The target is a DUF424 family protein from Thermoprotei.

Target sequence: MTNPLRCYYYPNIALSSTCIVVEERWCYVKVHRKGRDVLVAVCDEALLGREIQAGDLRLRVKEEFYGGVRVRVSEIASYLEEATIVNALGNDVVSELAKLIEVVMDAAVDIGGVLHVQLLLR

Starting antibody Fv, numbered sequentially along each chain: VH: QVQLQQSGPGLVKPSQTLSLTCGISGDSVNNDDVIWNWLRQSPSRGLEWLGRTYGDPSKPNDYAVSMKSRITINPDTSRNQFSLQLNSVTPEDTAVYYCARVQTEDGIIGPDNPKVWGRGTLVTVSS VL: QSVLTQPPSASGTPGQRVTISCSGSSSNIRSGIVNWYQQVPGKPPKLLIYYNNLRASGVSDRFSGSKSGTSASLAISGLQSEDEADYYCEAFDKSLNDNVFGGGTKLTVL

Co-folded model of the target and the binder:
């Protein structure tokens, strides 16, 4: 599954009408609060409702945990301001987190071909 | 509380079939949130995973590559149990055999993920 | 021999911190999930740590797990006599399509 493409024009680019295509990628974000913990669960849009397995680990991508608001992947940073823990599932959301949090590259694991990371942020 | 009750003979002759059963109380063998495993432990090989069956009958069993040609795991919903059959045993198959229950998790943060083990069954393969 | 390598023994005195290593490969520990088990003699293994560093229900916060590259580590702080047991690491190995275990580490509390 793919996100719709959008085309943006930058008027200061000389001599060419260059359309910079930015693929819109969507995800689900759900905030879980328990005591002092604020867990932000985020998953790629296409993963919700699917099952991923490696060995004894079977991850069902259920609405109860990941099925929150639908937002652009580029917007997940704002949800992390209060987060004490982030749980990210999917190549798009993990890649976006890697831009924001350096240790994501080392902490991510591969579950049945899908990247997953869980990090204590604060 | 989930409990696992193992049964089966403790002595098997070489070339015969080892058969063990794991009875389940406090859960159902067809629970689609659970994965049912067989493992064994011996001094020479340590702890080994043998295979698993799922609560979803449309999902085929997984077996260790080394065991694929000799192993069968069968769930039985009417008796609420699952069995292990290992064909053509040799003395190297002498071990304590364990069944185990793994509950799957939705999301990975902070949830209970208990693995419940049977007490183990010593199976000796000897003539 | 076991696919994952652990020291055969470890020891410490009460109150110490002890670490147990688990060495694997790119087909198991590096990209996958590591679990740790405690086995008291005469009993089945008990899950301590899953998903590299998460504690199983009812497990003391004295136990912690970590991994880096192709190696994983179990740490036990505030060592107590009841911690005397065998400890096993486990990971899923993609090339074998099997769960693989370490050979076990016998921890002695002096």
């Amino acid at each position: 599954m793919t996100n719709p493409l959008r085309c943006y024009y930058y008027p200061n680019i000389a001599l060419s009408s260059t359309c910079i295509v930015v693929e819109e990628r969507w995800c689900y974000v759900k905030v879980h609060r328990k005591g002092r913990d604020v867990l932000v669960a985020v998953c790629d849009e296409a993963l919700l409702g699917r099952e991923i397995q490696a060995g004894d680990l079977r991850l069902r991508v259920k609405e109860e945990f990941y099925g929150g608001v639908r937002v652009r992947v580029s917007e997940i940073a704002s949800y992390l301001e209060e987060a004490t823990i982030v749980n990210a599932l999917g190549n798009d959301v993990v890649s976006e987190l890697a831009k924001l949090i350096e240790v994501v590259m080392d902490a991510a694991v591969d579950i049945g071909g899908v990247l997953h990371v869980q990090l204590l942020l604060r | 509380q989930v409990q696992l009750q193992q049964s089966g003979p403790g002595l098997v002759k070489p070339s015969q079939t080892l058969s063990l059963t794991c009875g389940i109380s406090g859960d159902s063998v067809n629970n689609d949130d659970v994965i049912w495993n067989w493992l064994r432990q011996s001094p020479s090989r340590g702890l080994e995973w043998l295979g698993r069956t799922y609560g979803d009958p449309s999902k085929p069993n997984d077996y260790a590559v080394s065991m694929k040609s000799r192993i069968t795991i069968n769930p039985d919903t009417s008796r609420n149990q699952f069995s292990l059959q290992l064909n053509s045993v040799t003395p190297e198959d002498t071990a304590v055999y364990y069944c185990a229950r793994v509950q799957t998790e939705d999301g990975i943060i902070g949830p209970d993920n208990p693995k419940v083990w049977g007490r183990g069954t010593l199976v000796t393969v000897s003539s | 021999q076991s696919v994952l390598t652990q020291p055969p023994s470890a020891s410490g005195t009460p109150g110490q911190r002890v670490t147990i290593s688990c060495s694997g490969s790119s087909s198991n520990i590096r990209s996958g999930i590591v679990n740790w088990y405690q086995q008291v003699p005469g009993k089945p293994p008990k899950l301590l740590i899953y998903y590299n560093n998460l504690r199983a229900s009812g497990v003391s916060d004295r136990f912690s797990g970590s991994k880096s590259g192709t190696s994983a580590s179990l740490a036990i702080s505030g060592l107590q006599s009841e911690d005397e047991a065998d400890y096993y690491c486990e990971a899923f190995d993609k090339s074998l399509n099997d769960n693989v275990f370490g050979g076990g580490t016998k921890l002695t509390v002096l």

All structures here are computed, and each reported effect rests on a model's assessment of the predicted interface rather than on a measurement.

## Candidate 1: VL N99D

VL N99, in CDR-L3, only grazes target G55 and D56. Under N99D, predicted binding to the target is worse, and the starting design remains the running best. The model cannot place this candidate reliably. A plausible cause is repulsion, since the substitution adds a carboxylate near target D56, which already has VL E90 close by.

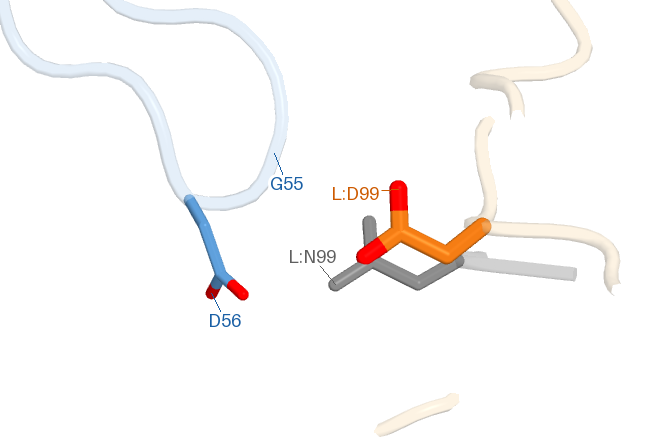
VL N99D is overlaid on the earlier design's pose near target G55 and D56, with the old side chain gray, the new one orange and target residues blue. Throughout, dashed lines are the polar contacts of just the one model drawn; the discussion ignores those that don't recur across predictions.

## Candidate 2: VL Y51S

VL Y51, in CDR-L2, lies against target V109 and H116 and hydrogen bonds to the histidine. When introduced into this binder, Y51S is predicted to impair binding, and it is dropped. No dependable pose emerges. Serine keeps a hydroxyl but probably cannot reach as far as tyrosine, and it has no ring to cover the valine.

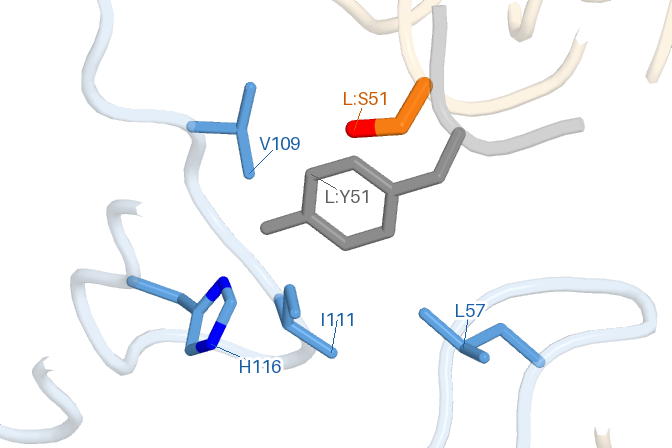
VL Y51S is overlaid on the earlier design's pose beside target L57, V109, I111 and H116.

## Candidate 3: VL I33L

VL I33, in CDR-L1, makes hydrophobic contact with target L57 and V109. The predicted effect of I33L on binding, judged against the running best, is a reduction, so isoleucine stays. The modelled complex is too uncertain to show new contacts. The two residues are isomers that branch at different carbons, which suggests that this patch is sensitive to shape as well as hydrophobicity.

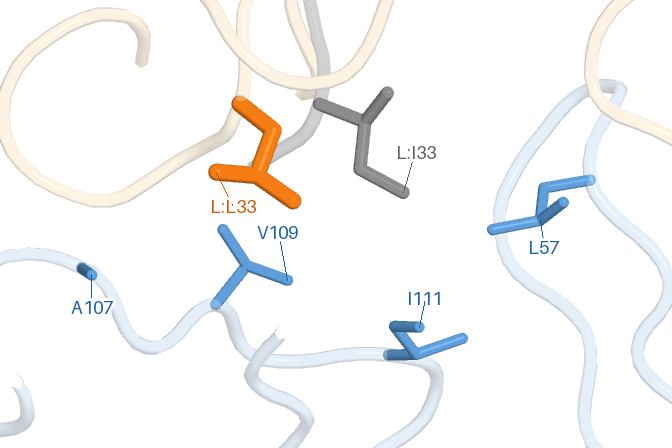
VL I33L is overlaid on the earlier design's pose beside target L57, A107, V109 and I111.

## Candidate 4: VH I108Y + VL S31N + VL N99D

VH I108, in CDR-H3, lightly brushes target F65, N87 and Q118. VL S31, in CDR-L1, shares a main-chain hydrogen bond with target D110, and VL N99 sits at the edge of target G55 and D56. The predicted binding outcome for this combination, with the running best as the point of comparison, is a loss, and the set is discarded. Its placement is unreliable. N99D was unfavorable alone and may account for the result, which says little about the other two substitutions.

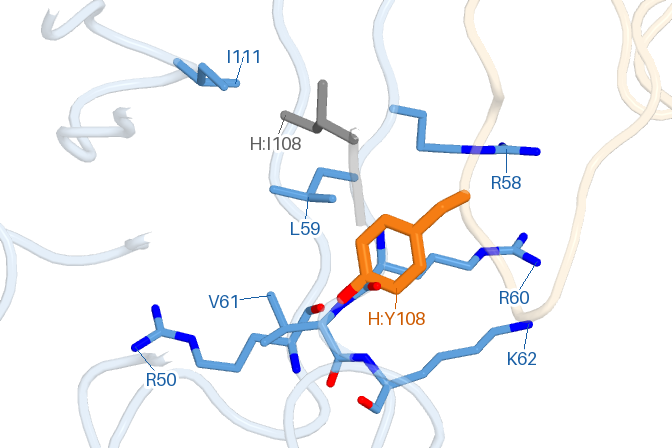
VH I108Y is overlaid on the earlier design's pose, with target R50, R58, L59, R60, V61, K62 and I111 drawn.

## Candidate 5: VH V34A + VH I35S + VL N99T

In CDR-H1, VH V34 makes marginal contact with target R58, while VH I35 rests against it. VL N99 again has only slight contact with target G55 and D56. With these substitutions, the modelled complex seems more loosely bound, and none is kept. The pose is uncertain. Smaller CDR-H1 side chains may leave the arginine less well supported, but their effect cannot be separated from that of N99T.

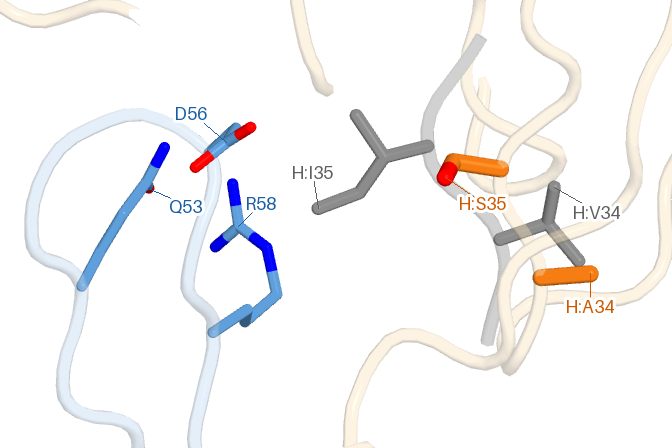
VH I35S and V34A are shown with target Q53, D56 and R58.

## Candidate 6: VH P114G + VL S31N + VL F92Y

VH P114, in CDR-H3, has no persistent contact with the target. VL S31 bonds to target D110 through the main chain, and VL F92, in CDR-L3, covers target A54 and G55. Under this combination, predicted binding is far better, and the candidate becomes the running best.

VL N31 keeps the bond to target D110 and adds hydrogen bonds to the backbone of target M105 and A108. VL Y92 covers the same residues as the phenylalanine, and VH G114 stays clear of the target. Elsewhere, VH T104 meets target R60, and VH E105 gains contact with target L57 and a main-chain bond to target R58. VH D32 loses its salt bridge to target R60. The asparagine amide may anchor CDR-L1 while glycine lets CDR-H3 settle closer, but no substitution can be credited individually.

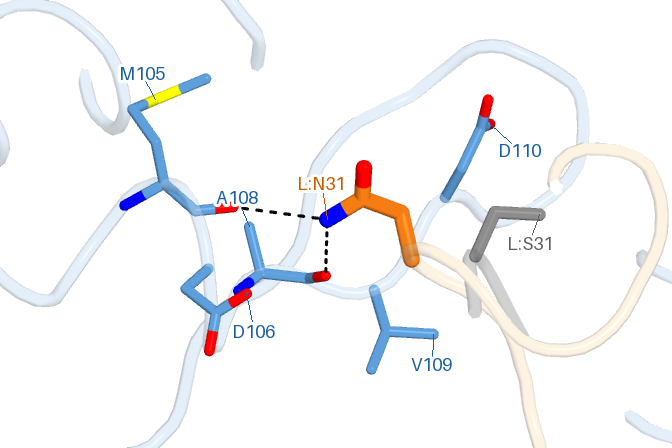
VL S31N is shown with target M105, D106, A108, V109 and D110.

## Candidate 7: VH I108Y

In the running best, VH I108 rests against target F65. When introduced into this binder, I108Y is predicted to improve binding, and it is carried forward. The tyrosine spans target L39, F65 and Q118. The backbone of VH G107 gains a hydrogen bond to target N87, although VH D106 loses its salt bridge to target K62 and VH I35 loses contact with target D56. The larger ring probably fills this partly hydrophobic, partly polar site better. Its presence in candidate 4 shows how a useful substitution can be hidden in an unfavorable set.

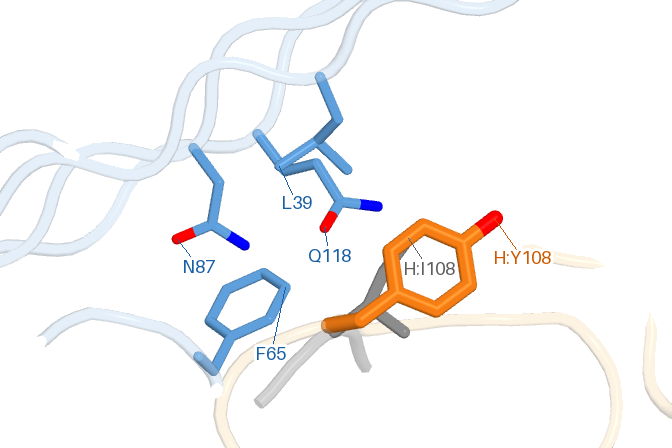
VH I108Y is shown with target L39, F65, N87 and Q118.

## Candidate 8: VL Y51F

VL Y51 now contacts target L57 as well as V109 and H116, and still hydrogen bonds to H116. The predicted effect of Y51F, judged against the running best, is a large reduction in binding, so tyrosine is retained. The model finds no trustworthy placement. Only the hydroxyl has been removed, which points to the bond with the histidine as important. Taken with Y51S, the result suggests that the site needs both the ring and the hydroxyl it positions.

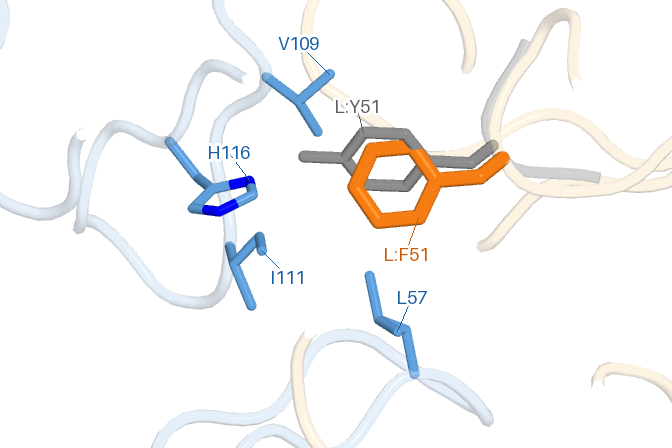
VL Y51F is overlaid on the earlier design's pose beside target L57, V109, I111 and H116.

## Candidate 9: VH V34I + VH V102I + VL Y51W

VH V34 grazes target R58, and VH V102, in CDR-H3, lies against target D56. VL Y51 contacts target L57, V109 and H116. Relative to the running best, the predicted binding outcome for this combination is a large loss, and it is set aside. No reliable pose is available. Tryptophan is bulkier than tyrosine and lacks its hydroxyl, so Y51W is a likely cause given the earlier results at that position. Crowding from either isoleucine could also contribute.

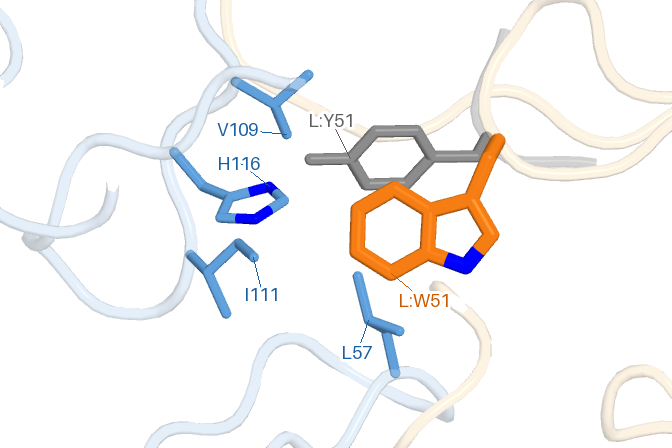
VL Y51W is overlaid on the earlier design's pose beside target L57, V109, I111 and H116.

## Candidate 10: VH G107T

VH G107, in CDR-H3, hydrogen bonds to target N87 through its backbone. With G107T, the modelled complex seems more loosely bound, and glycine stays. The threonine touches target R60, V61 and Y66 and forms a main-chain bond with R60, while the bond to N87 disappears. VH D106 regains its salt bridge to target K62 and VH I35 its contact with target D56, but VH Y54 no longer lies against target Q53. The added contacts do not explain the decline. A side chain here may disturb a loop conformation that suits glycine.

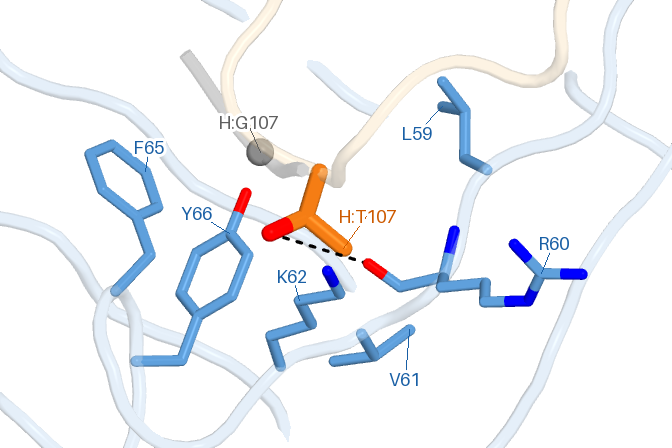
VH G107T is shown with target L59, R60, V61, K62, F65 and Y66.

## Candidate 11: VH I35V

VH I35 sits against target R58. Under I35V, predicted binding is essentially unaffected, and the running best keeps isoleucine. Valine makes the same contact, so a slightly shorter branched side chain appears sufficient to support the arginine.

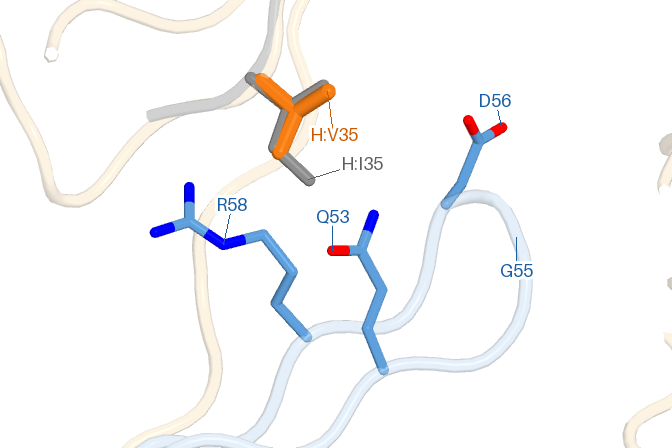
VH I35V is shown with target Q53, G55, D56 and R58.

## Candidate 12: VH E105A

VH E105, in CDR-H3, touches target L57 and L59 and forms main-chain hydrogen bonds with target R58 and R60. When introduced into this binder, E105A is predicted to improve binding, and the candidate becomes the running best. Alanine preserves those bonds and the contact with L59, while VH I109 takes over the contact with L57. The position seems to act mainly through its backbone, and removing the carboxylate probably avoids the cost of holding a charge against leucines.

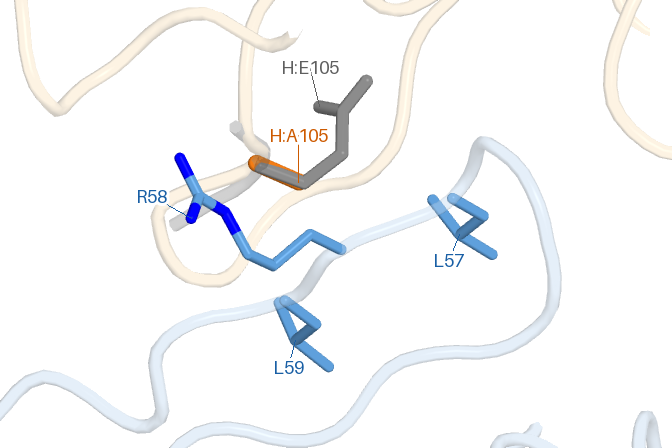
VH E105A is shown with target L57, R58 and L59.

## Candidate 13: VH G107Q

VH G107 still makes its backbone hydrogen bond to target N87. Judged against the running best, the predicted effect of G107Q is a large reduction in binding, and it is not adopted. Glutamine keeps that bond, reaches target F65 and Y66, and hydrogen bonds to the backbone of target R60. VH D106 pairs with target K62, and VL N99 bonds to target D56.

However, VH A105 loses its contact with target L59 and its main-chain bond to target R60, VH T104 also leaves R60, and VH K59 comes near the like-charged target R58. As with threonine, the likely problem is that a side chain at this position reshapes CDR-H3, at a cost that its own contacts do not repay.

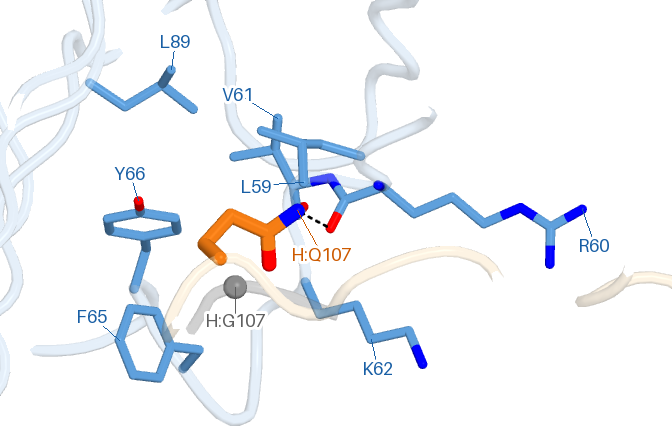
VH G107Q is shown with target L59, R60, V61, K62, F65, Y66 and L89.

## Candidate 14: VH D33W + VH T104D + VH I109T

VH D33, in CDR-H1, forms a salt bridge with target R60. VH T104 lies along target R58 and R60 and hydrogen bonds to R58. VH I109 contacts target L57 and H116, and its backbone bonds to target Q118. The predicted binding outcome for this set, compared with the running best, is a loss, and none of it is kept.

VH W33 rests against target R60 and K62 without the salt bridge, while VH D104 forms salt bridges to target R58 and R60. VH T109 touches only target Q118. In addition, VH R52 stays against target D56 but loses its salt bridge, and VH K59 approaches target R58. The new charge pairs may fail to offset the lost ones and the reduced hydrophobic contact, though the individual effects are unresolved.

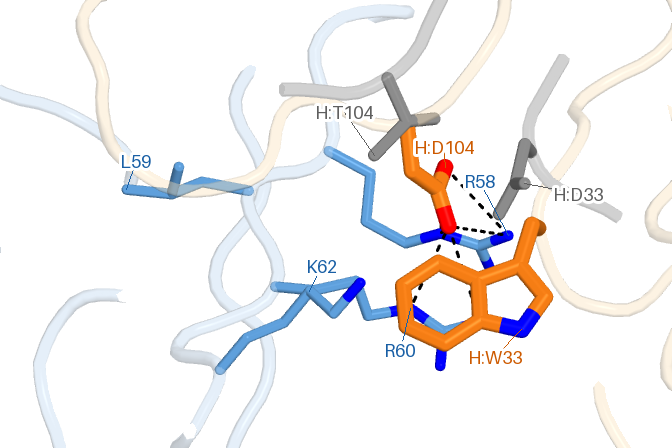
VH T104D and D33W are shown with target R58, L59, R60 and K62.

## Candidate 15: VH R52N + VH T104Y + VL Y50W

VH R52, in CDR-H2, touches target G55 and forms a salt bridge with target D56. VH T104 contacts target R58 and R60, with a hydrogen bond to R58, and the framework residue VL Y50 just brushes target L57. With these substitutions, the modelled complex seems more loosely bound, and the running best is unchanged.

VH N52 only skims target R58. VH Y104 lies against both arginines without the hydrogen bond, and VL W50 contacts target D56 and L57. VH Y54 shifts from target Q53 to R58, and VH D32 loses its backbone bond to R58. The larger rings probably do not make up for the lost polar interactions, but no single substitution can be blamed.

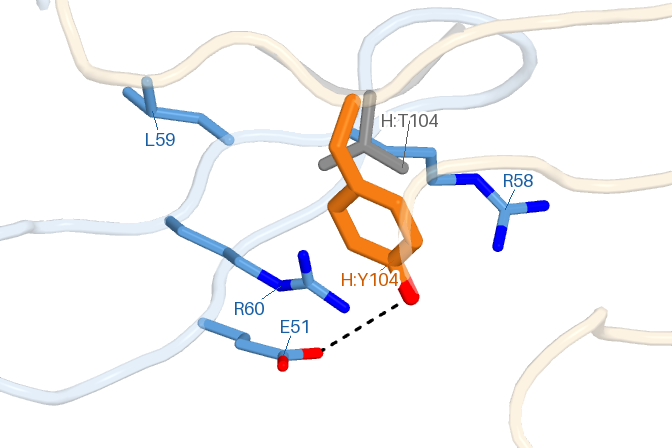
VH T104Y is shown with target E51, R58, L59 and R60.

## Candidate 16: VH K115N

VH K115, in CDR-H3, forms a salt bridge with target D56. Under K115N, predicted binding is worse, and lysine is retained. The shorter, neutral asparagine has no lasting contact with the target. VH I35 gains contact with target D56, but VH I109 loses target L57 and VL Y51 no longer lies against target H116. The lysine probably helps balance the aspartate's charge and steady the neighboring contacts.

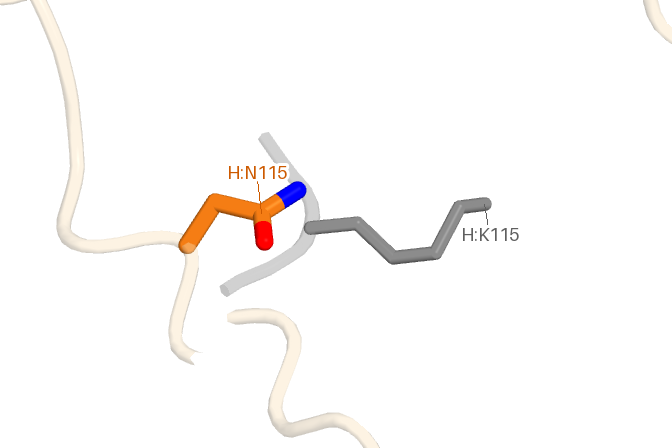
VH K115N is shown with the old binder overlaid on the new pose, and no target residue is close enough to be drawn.

## The overall best design

Candidate 12 is the overall best, carrying VH E105A + I108Y + P114G and VL S31N + F92Y. Its interface is modelled with confidence, and its predicted binding is far better than that of the starting design.

Final sequence: VH: QVQLQQSGPGLVKPSQTLSLTCGISGDSVNNDDVIWNWLRQSPSRGLEWLGRTYGDPSKPNDYAVSMKSRITINPDTSRNQFSLQLNSVTPEDTAVYYCARVQTADGYIGPDNGKVWGRGTLVTVSS VL: QSVLTQPPSASGTPGQRVTISCSGSSSNIRNGIVNWYQQVPGKPPKLLIYYNNLRASGVSDRFSGSKSGTSASLAISGLQSEDEADYYCEAYDKSLNDNVFGGGTKLTVL

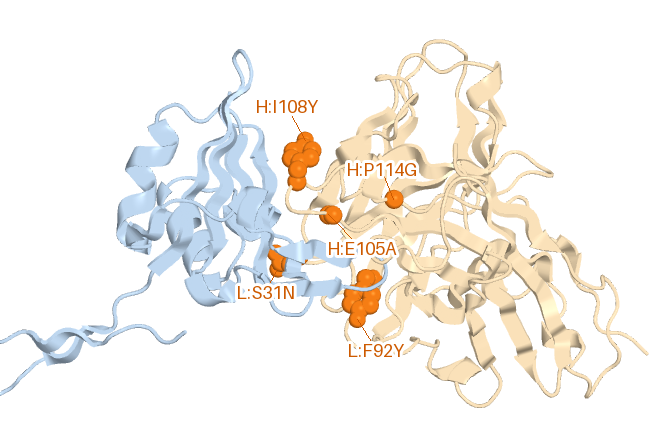
The whole final complex is shown with the target pale blue, the binder pale orange and the side chains that differ from the start as orange spheres.

## What the predictions favor

The predictions favor a CDR-H3 that pairs its backbone with target R58 and R60. They prefer alanine to glutamate at VH 105, glycine at VH 107, and tyrosine at VH 108 against target L39, F65 and Q118. On the patch formed by target L57, V109 and H116, they favor tyrosine at VL 51 and isoleucine at VL 33, with VH I109 alongside. VL N31, which bonds to the target backbone, is supported only as part of a set with VL Y92 and VH G114.

Around these contacts, the preferred design matches charges. VH K115 and R52 meet target D56, VH D33 meets target R60, VH K59 meets target E51, and VL K94 meets target D110. Of these, only the lysine at VH 115 is tested alone. Either isoleucine or valine serves at VH 35.

The predictions argue against another acid near target D56, removal of the lysine that pairs with it, added side chains at VH 107, and even conservative substitutions at VL 33 or VL 51.